A phenylalanine on a loop, just ahead of a glycine and a glutamate, was the landmark of this site on the target, the Knr4/Smi1-like domain-containing protein from Erysipelotrichaceae. The binder was a helical minibinder of 64 residues. Every structure and binding effect here was computed, and nothing was measured.

Target sequence: MLNELKEIEMLYMQGQKRYDEVELHPKIMQFYLKEAPVSDIEYQDVKDLMGFAFPKDLEEFYTYKNGSSSLEVVVTSKDRRYRILPLAAIIELKMYFQNKEEKNVSGKGYANIEQPNWIAFGASEDGSFLLLDTTTNDILEYQFGEQVTVEKIADNLTQLFVQTIPKLKELL

Starting binder: MKKEEVEKLRREFERSDLSPRVRRNGERLFRLYDRDPDSVSVELLIAMVTIIMGFDEEDQRRAQ

A model of the two together, with the target as the first chain:
């Protein structure tokens, strides 16, 4: 995982001037590089709050950085770009979806985002989420559109970064 | 009750000083909800609009 992340970081630094719609400001990389890792205390807080250990596939990233709030480190085959959410936001989303006051009991036309085995850990500006399925390590793309769609896009988070590298080489 | 939360968020969204890109994306999310409100999770709409507004706020602060 870390080698793939280092290559993604390098591609952003090298491709900065080819990003026509949004200049990758040097401050964006400065904020990304300053992101601190998640501590053991914070991992224990997740276990205490959510009743399960933080997934090891996510833990490898979060031990490196607590999210990527300023840098879209994931690009899917559909060219959708994602930021990885900080740990606090993951917890808030999980609790929000599990503790909603009112549920759609018919099941028609709404997302099953509240599934116990799904963790929303990434988000795009266009209203999509990256989910980890904690039972399989599958990476799912959850798209908010005319109908909700859920698609498996990678076997694990490392493979999602592996897939991102060629997309970034095309875009940057 | 849920519709009230959506309308409260819509008013906040409309009042906010958003980049053109985030404004277009948020408007699209509200339009998708408005087309068929009973088929879309209010919680999902609220979460995603709140997140993209947060991204925009942070990006603007960091650019200053």

Binder helix 2 lay along the target loops carrying Glu125 and the landmark Phe144, while helix 3 reached from target Tyr96 across Phe129 to Arg83. Each design was made from the best design so far and compared with it, and its substitutions, all in the binder, were kept only where stated.

The first design combined p.Arg35Lys and p.Met48Ala. Arg35, in helix 2, had formed a salt bridge with target Glu146, and Met48, in helix 3, had rested on target Gly127 and Phe129. The modelled interaction got stronger, and both were kept. Lys35 preserved the bridge, while Ala48 held the old contacts and added target Phe144. A small side chain may have let the helix settle closer, though neither change was tested alone.

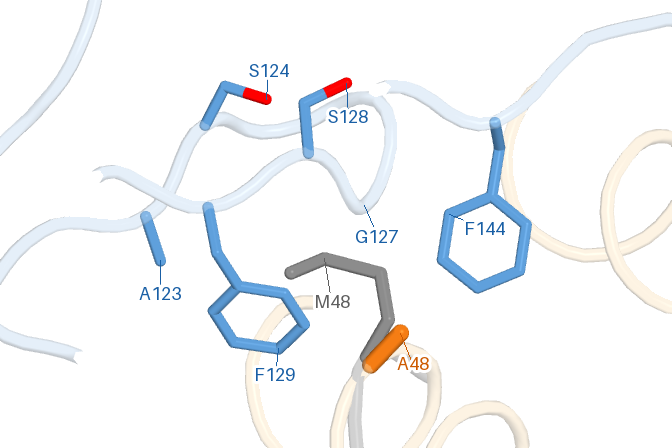
Binder p.Met48Ala near target Gly127, Phe129 and Phe144, with the old side chain gray, the new one orange and target residues blue. The close-ups each come from a single predicted structure, whose polar contacts are dashed; some don't hold up in repeat predictions, and the text doesn't count them.

Next came p.Glu43Asp and p.Ala48Ile in helix 3, where Glu43 had touched target Tyr96 and Phe97, and Ala48 target Gly127, Phe129 and Phe144. The pair was expected to hurt. Asp43 hydrogen-bonded to target Tyr96 and traded Phe97 for Lys100, while Ile48 kept the same neighbours. Either the shorter acid or the branched bulk against the target's glycine could have been responsible.

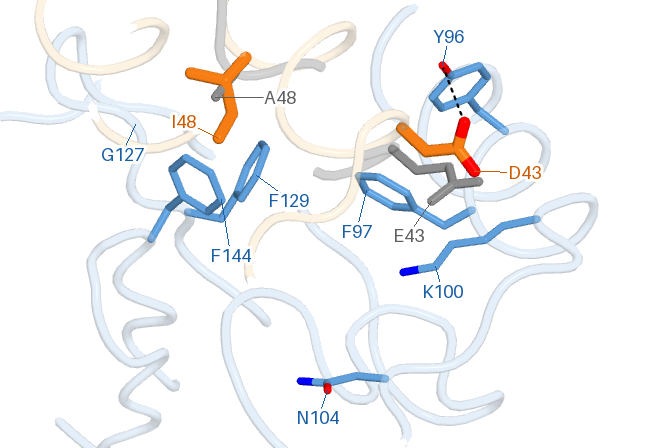
Binder p.Glu43Asp and p.Ala48Ile with target Tyr96, Phe97, Gly127 and Phe129.

Another design paired p.Ala48Ile with p.Phe55Ser, replacing a helix 3 ring that had lain against target Arg83, Leu85 and Ala123. The modelled interaction became far weaker, and the binder could not be placed reliably. Serine probably left that largely nonpolar patch uncovered, although Ile48 may have contributed.

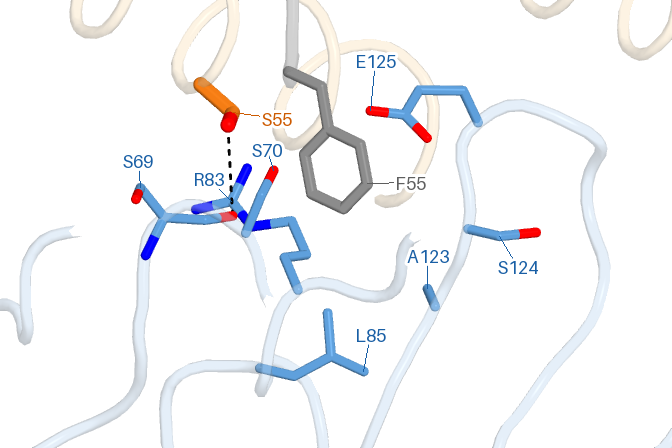
Binder p.Phe55Ser beside target Arg83, Leu85 and Ala123.

With p.Leu32Asn and p.Phe55Arg, the same ring changed along with a helix 2 leucine that had touched target Phe144 and Gly145. Predicted binding weakened. Asn32 added a hydrogen bond to the target's Gly145 backbone. Arg55 formed salt bridges with target Glu72 and Glu125, but left Leu85 and Ala123 and sat near the like-charged Arg83, which may have outweighed the bridges.

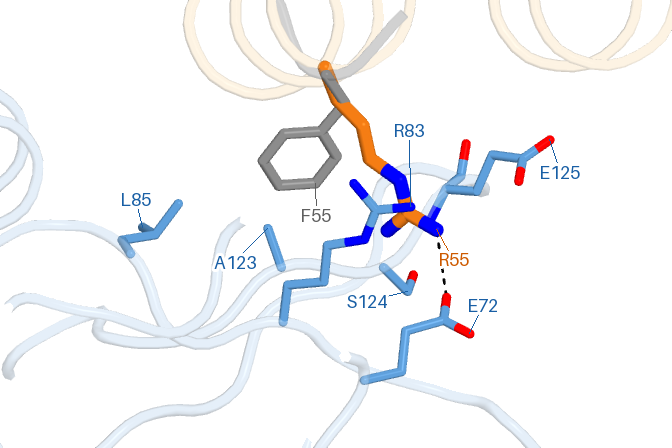
Binder p.Phe55Arg among target Glu72, Arg83 and Glu125.

The substitutions p.Leu32Gln and p.Leu44Ile altered that leucine again and another in helix 3, which had nestled among target Ile113, Phe129, Tyr142 and Phe144. The modelled interaction stayed about the same, and neither was kept. Gln32 hydrogen-bonded to the target's Gly145 backbone, and Ile44 lost target Phe129. Both may have been tolerated, or a gain may have offset a loss.

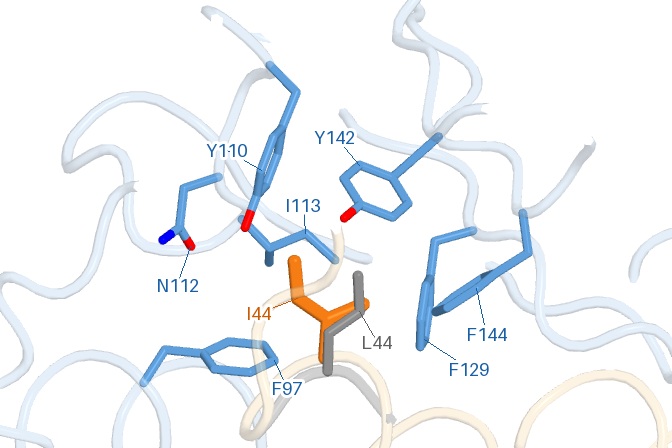
Binder p.Leu44Ile with target Ile113, Phe129, Tyr142 and Phe144.

In the design carrying p.Arg28Lys and p.Phe55Leu, the ring was replaced together with a helix 2 arginine that had hydrogen-bonded to the target's Asp126 backbone. The modelled interaction got much weaker. Lys28 found no lasting partner, and Leu55 reached only target Arg83. Hydrophobicity without the ring's breadth may have been insufficient, though the lost hydrogen bond could also have mattered.

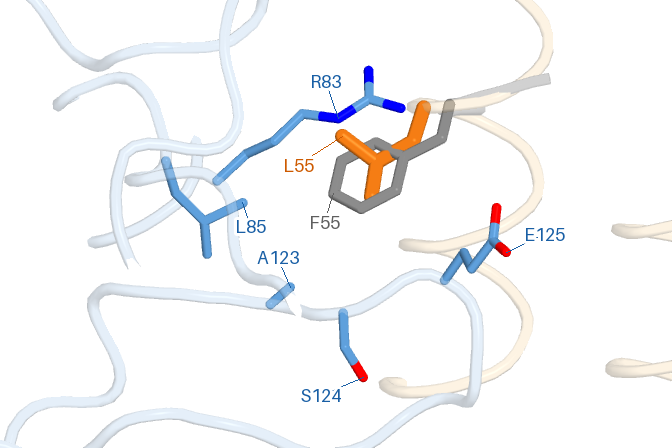
Binder p.Phe55Leu near target Arg83, Leu85 and Ala123.

Then p.Ser39Thr, at a loop residue that had grazed target Tyr110 and Val148, accompanied p.Leu44Gln, at the leucine amid the target's aromatic rings. This was expected to hurt. Thr39 leaned on target Lys108 and Tyr110, while Gln44 hydrogen-bonded to target Tyr142 but lost Phe129. Since Ile44 had also lost that contact with no net penalty, burying a polar amide seemed the likelier cost.

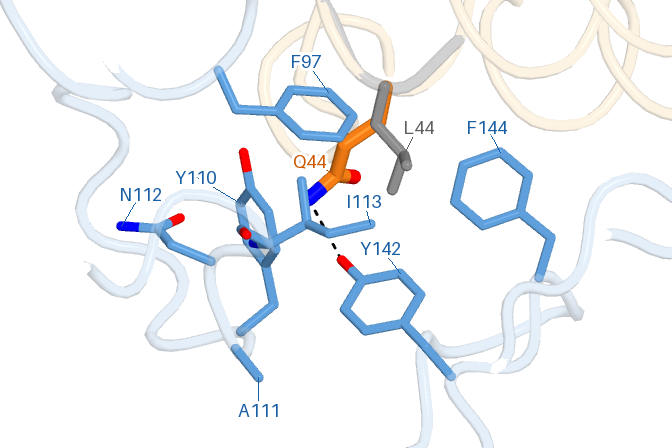
Binder p.Leu44Gln with target Ile113, Tyr142 and Phe144.

Loop residue Ser41 had rested on target Tyr110 before p.Ser41Leu was tried with p.Phe55Val, at the ring beside target Arg83. Predicted binding fell sharply, and no dependable bound arrangement emerged. Valine was probably too short to replace the ring and suits helices poorly, but the effect of Leu41 could not be separated.

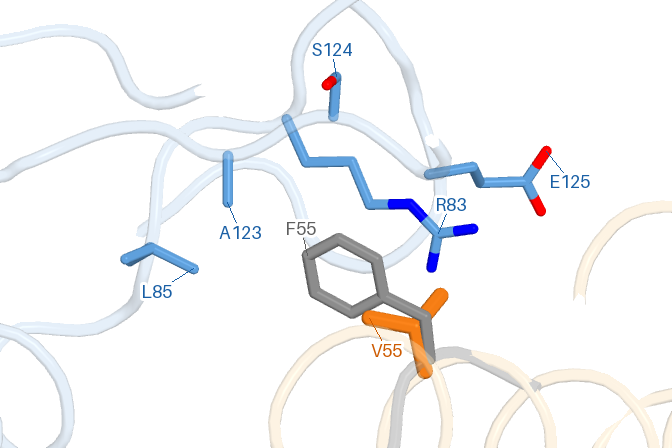
Binder p.Phe55Val, overlaid on the earlier design's pose, with target Arg83, Leu85 and Ala123.

The following design joined p.Ile52Leu, at a helix 3 residue touching target Glu125, with p.Phe55Glu, which put an acid where the ring had met target Arg83. A far weaker modelled interaction resulted. Leu52 kept its contact, and Glu55 formed a salt bridge with target Arg83 but gave up Leu85 and Ala123. Charge pairing apparently could not replace nonpolar coverage.

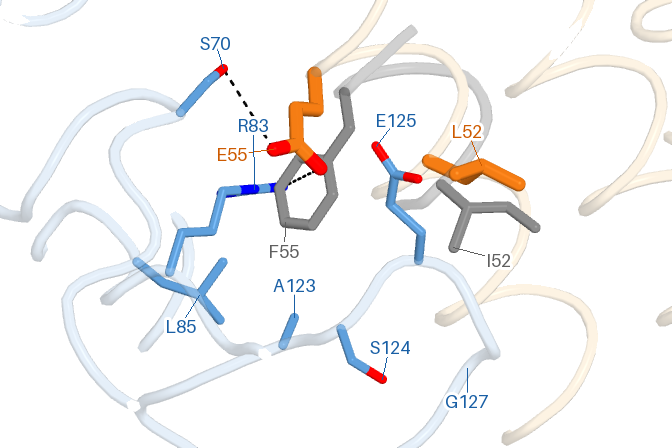
Binder p.Phe55Glu and p.Ile52Leu with target Arg83, Leu85, Ala123 and Glu125.

For p.Val22Trp and p.Glu58Ile, the original residues were peripheral: Val22 in helix 2 had brushed target Glu125, and Glu58 in helix 3 had no consistent partner. The pair was expected to hurt considerably. Trp22 reached target Arg83 and Glu125, and Ile58 target Ser69 and Ser70, but binder Asn25 lost its hydrogen bond to the target's Glu125 backbone. The added bulk may have disturbed the seating of helix 2.

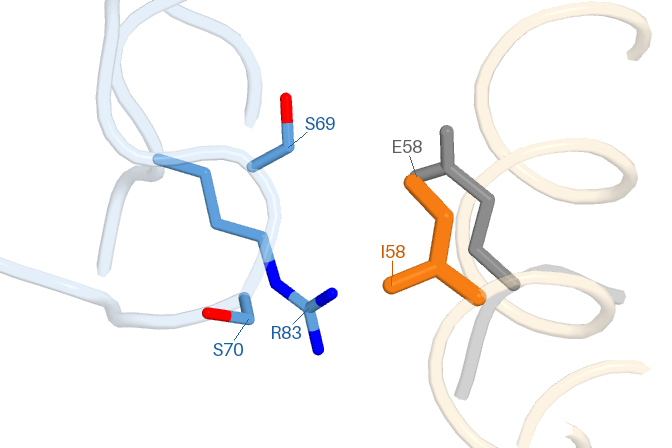
Binder p.Glu58Ile near target Ser69, Ser70 and Arg83.

Arg28, bonded to the target's Asp126 backbone, changed again in p.Arg28Val, alongside p.Asp38Glu at a loop residue that had skimmed target Ser106. The modelled interaction got weaker. Neither new side chain held a stable contact, so losing the arginine's hydrogen bond was a plausible cause, as with Lys28.

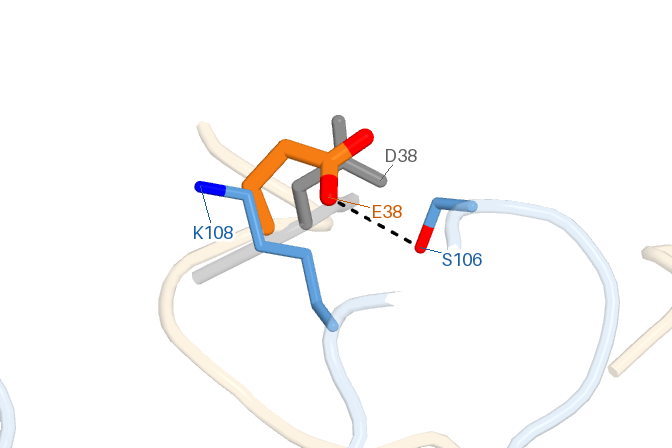
Binder p.Asp38Glu near target Ser106 and Lys108.

Next, p.Ser39Ala revisited the loop position near target Tyr110 and Val148, while p.Ile51Phe replaced a helix 3 residue lying on target Leu93 and Phe129. This was expected to help, and both were carried forward. Ala39 made only glancing contacts, whereas Phe51 added target Leu85, Ala89 and Ala123. Nearby in the loop, binder Ser41 gained a hydrogen bond to target Tyr96. The ring probably filled a nonpolar hollow more completely, although Ala39 may have shared the credit.

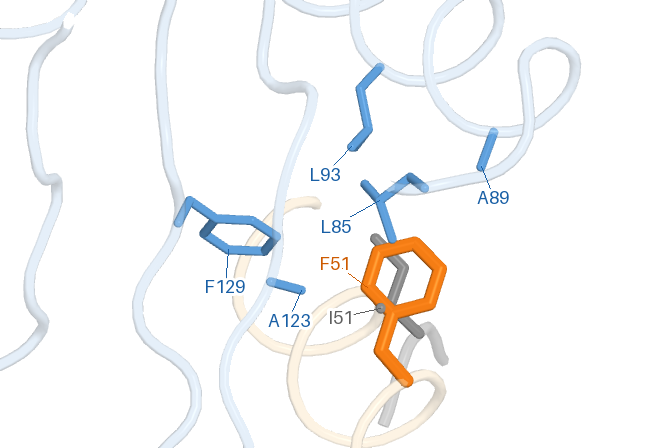
Binder p.Ile51Phe among target Leu85, Ala89, Leu93, Ala123 and Phe129.

Two helix 3 acids were neutralised by p.Glu58Ser and p.Asp59Asn. Glu58 had grazed target Gln30, Lys34 and Ser70, while Asp59 had formed a salt bridge with target Arg83, close to the like-charged Glu125. Predicted binding dropped steeply. Ser58 had no regular partner, and Asn59 made only a hydrogen bond to target Arg83, suggesting that the charge at 59 mattered.

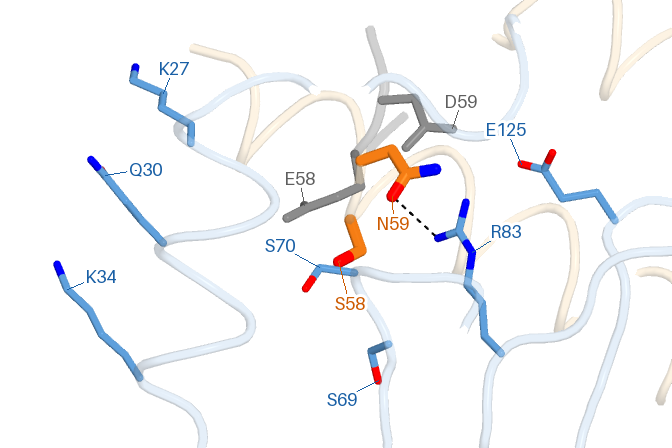
Binder p.Asp59Asn and p.Glu58Ser with target Lys34, Ser70, Arg83 and Glu125.

The substitution p.Val42Pro, at a residue without lasting contacts at the start of helix 3, came with p.Phe51Tyr in the hollow around target Leu85 and Leu93. The modelled interaction strengthened, making this the best design so far. Pro42 settled on target Tyr110, and binder Asp38 gained a salt bridge with target Lys108 and a backbone hydrogen bond with Gly109. Proline may have steadied the preceding loop. Tyr51 kept the same neighbours, so the contacts did not reveal its share.

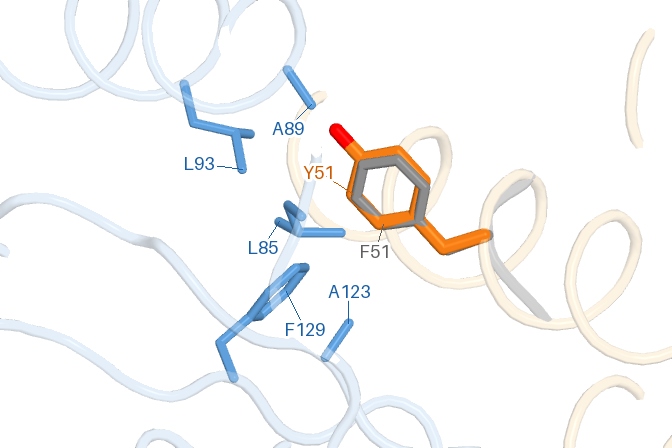
Binder p.Phe51Tyr with target Leu85, Ala89, Leu93, Ala123 and Phe129.

In p.Glu43Asp with p.Leu45Met, the glutamate had rested on target Tyr96 near Glu102, and the helix 3 leucine had just brushed target Phe144. The combination was expected to hurt badly. Both replacements kept their aromatic neighbours, but binder Asp38 lost its links to target Lys108 and Gly109. The damage may therefore have been indirect, passed through the loop.

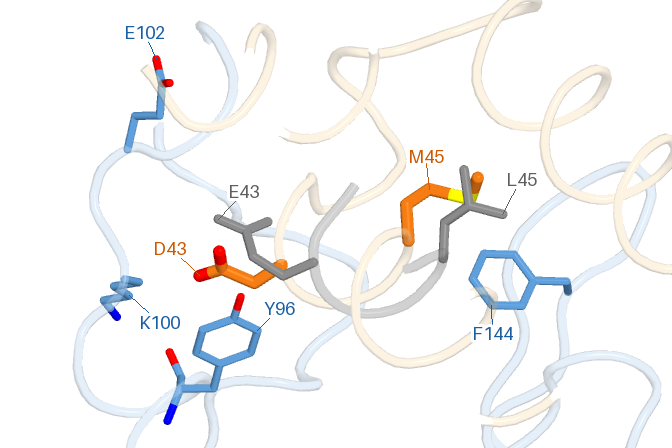
Binder p.Glu43Asp and p.Leu45Met with target Tyr96, Glu102 and Phe144.

Another design used p.Pro42Leu and p.Phe55Asp, replacing the proline on target Tyr110 and the ring on target Arg83 and Ala123. The modelled interaction was far weaker, with no trustworthy placement of the binder. That fitted the earlier replacements of Phe55, though removing proline may also have loosened the loop.

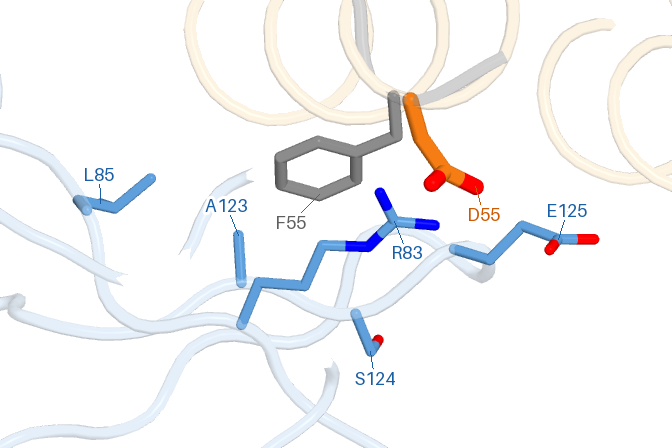
Binder p.Phe55Asp, overlaid on the earlier design's pose, near target Arg83, Ala123 and Glu125.

Both p.Ala39Glu and p.Leu45Thr altered lightly engaged residues, Ala39 near target Tyr110, Glu146 and Val148, and Leu45 near target Phe144. Predicted binding weakened greatly. Glu39 hydrogen-bonded to the target's Val148 backbone, but Thr45 lost contact and binder Asp38 lost its salt bridge. A rearranged loop or threonine's poor fit in a helix could have explained it.

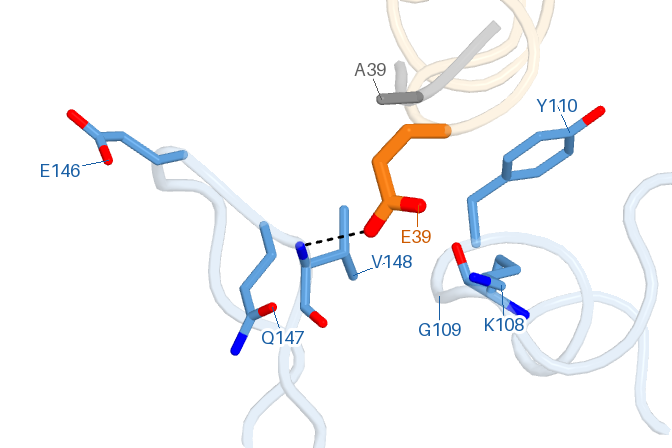
Binder p.Ala39Glu near target Lys108, Tyr110, Glu146 and Val148.

Then p.Leu32Val, at the leucine on target Phe144 and Gly145, was combined with p.Leu45Met. The modelled interaction got much weaker. Val32 retained only target Phe144, the binder shifted, and its Asp38 and Ser41 lost their polar links. With every design that changed Leu45 faring badly, that leucine may have supported the binder's own fold, though it was never changed alone.

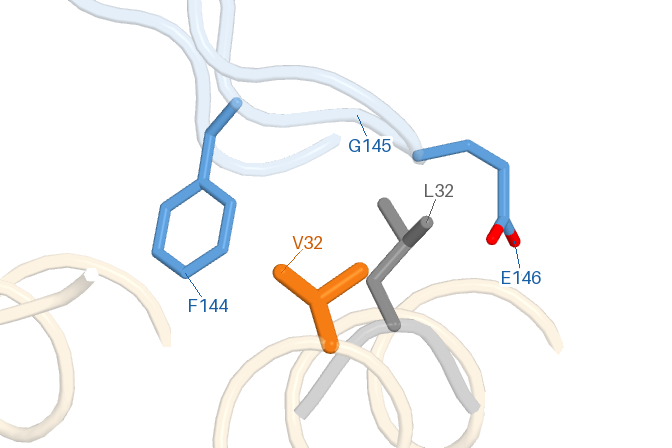
Binder p.Leu32Val beside target Phe144, Gly145 and Glu146.

The pair p.Leu29Met and p.Ile52Tyr replaced a helix 2 leucine on target Phe144 and the isoleucine on target Glu125. It was expected to hurt severely. No reliable complex was available to explain why, but tyrosine may have been too large to sit against that target loop.

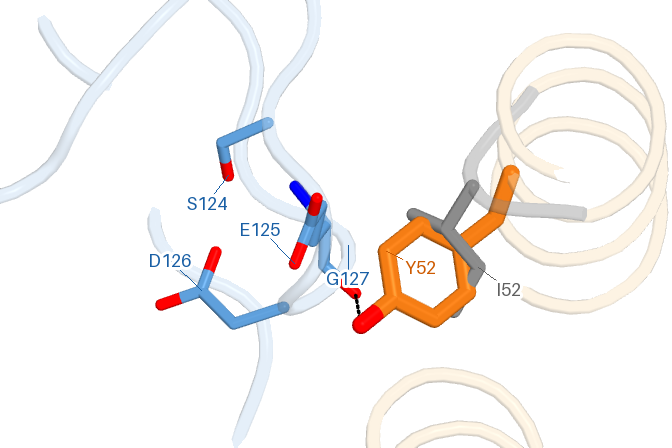
Binder p.Ile52Tyr near target Ser124, Glu125, Asp126 and Gly127.

The best design overall carried p.Arg35Lys, p.Ser39Ala, p.Val42Pro, p.Met48Ala and p.Ile51Tyr. Its modelled interaction was far stronger than the starting binder's, and its interface was predicted with confidence.

Final binder: MKKEEVEKLRREFERSDLSPRVRRNGERLFRLYDKDPDAVSPELLIAAVTYIMGFDEEDQRRAQ

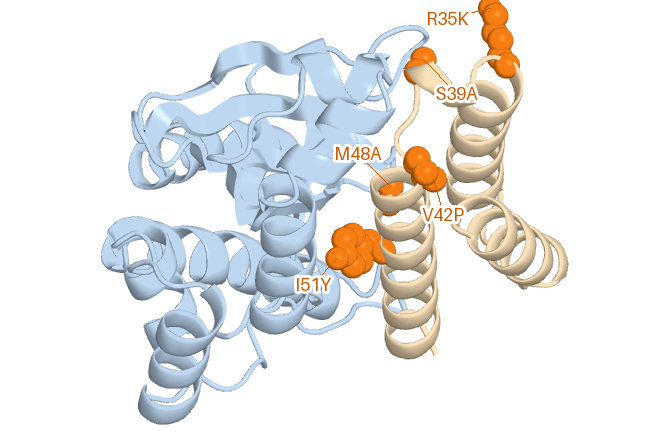
The whole final complex, with the target pale blue, the binder pale orange and side chains that differ from the start as orange spheres.

The predictions favoured a largely nonpolar face on binder helix 3: leucine or perhaps isoleucine at 44 among the target's aromatics, alanine at 48 against target Gly127, an aromatic ring at 51 by target Leu85 and Leu93, and phenylalanine at 55 over target Arg83 and Ala123. Binder Leu29 and Leu32 covered target Phe144, and Pro42 met target Tyr110. Around that core, they favoured salt bridges from binder Arg21, Lys35, Asp38 and Asp59 to target Glu125, Glu146, Lys108 and Arg83, respectively, with binder Asn25 and Arg28 bonding to the target's backbone. Although substitutions always came in pairs, the predictions argued against small, aliphatic or charged residues at 55, extra bulk at 22, 48 or 52, a polar residue at 44, a shorter acid at 43, a neutral residue at 59, and replacing Arg28 or Leu45.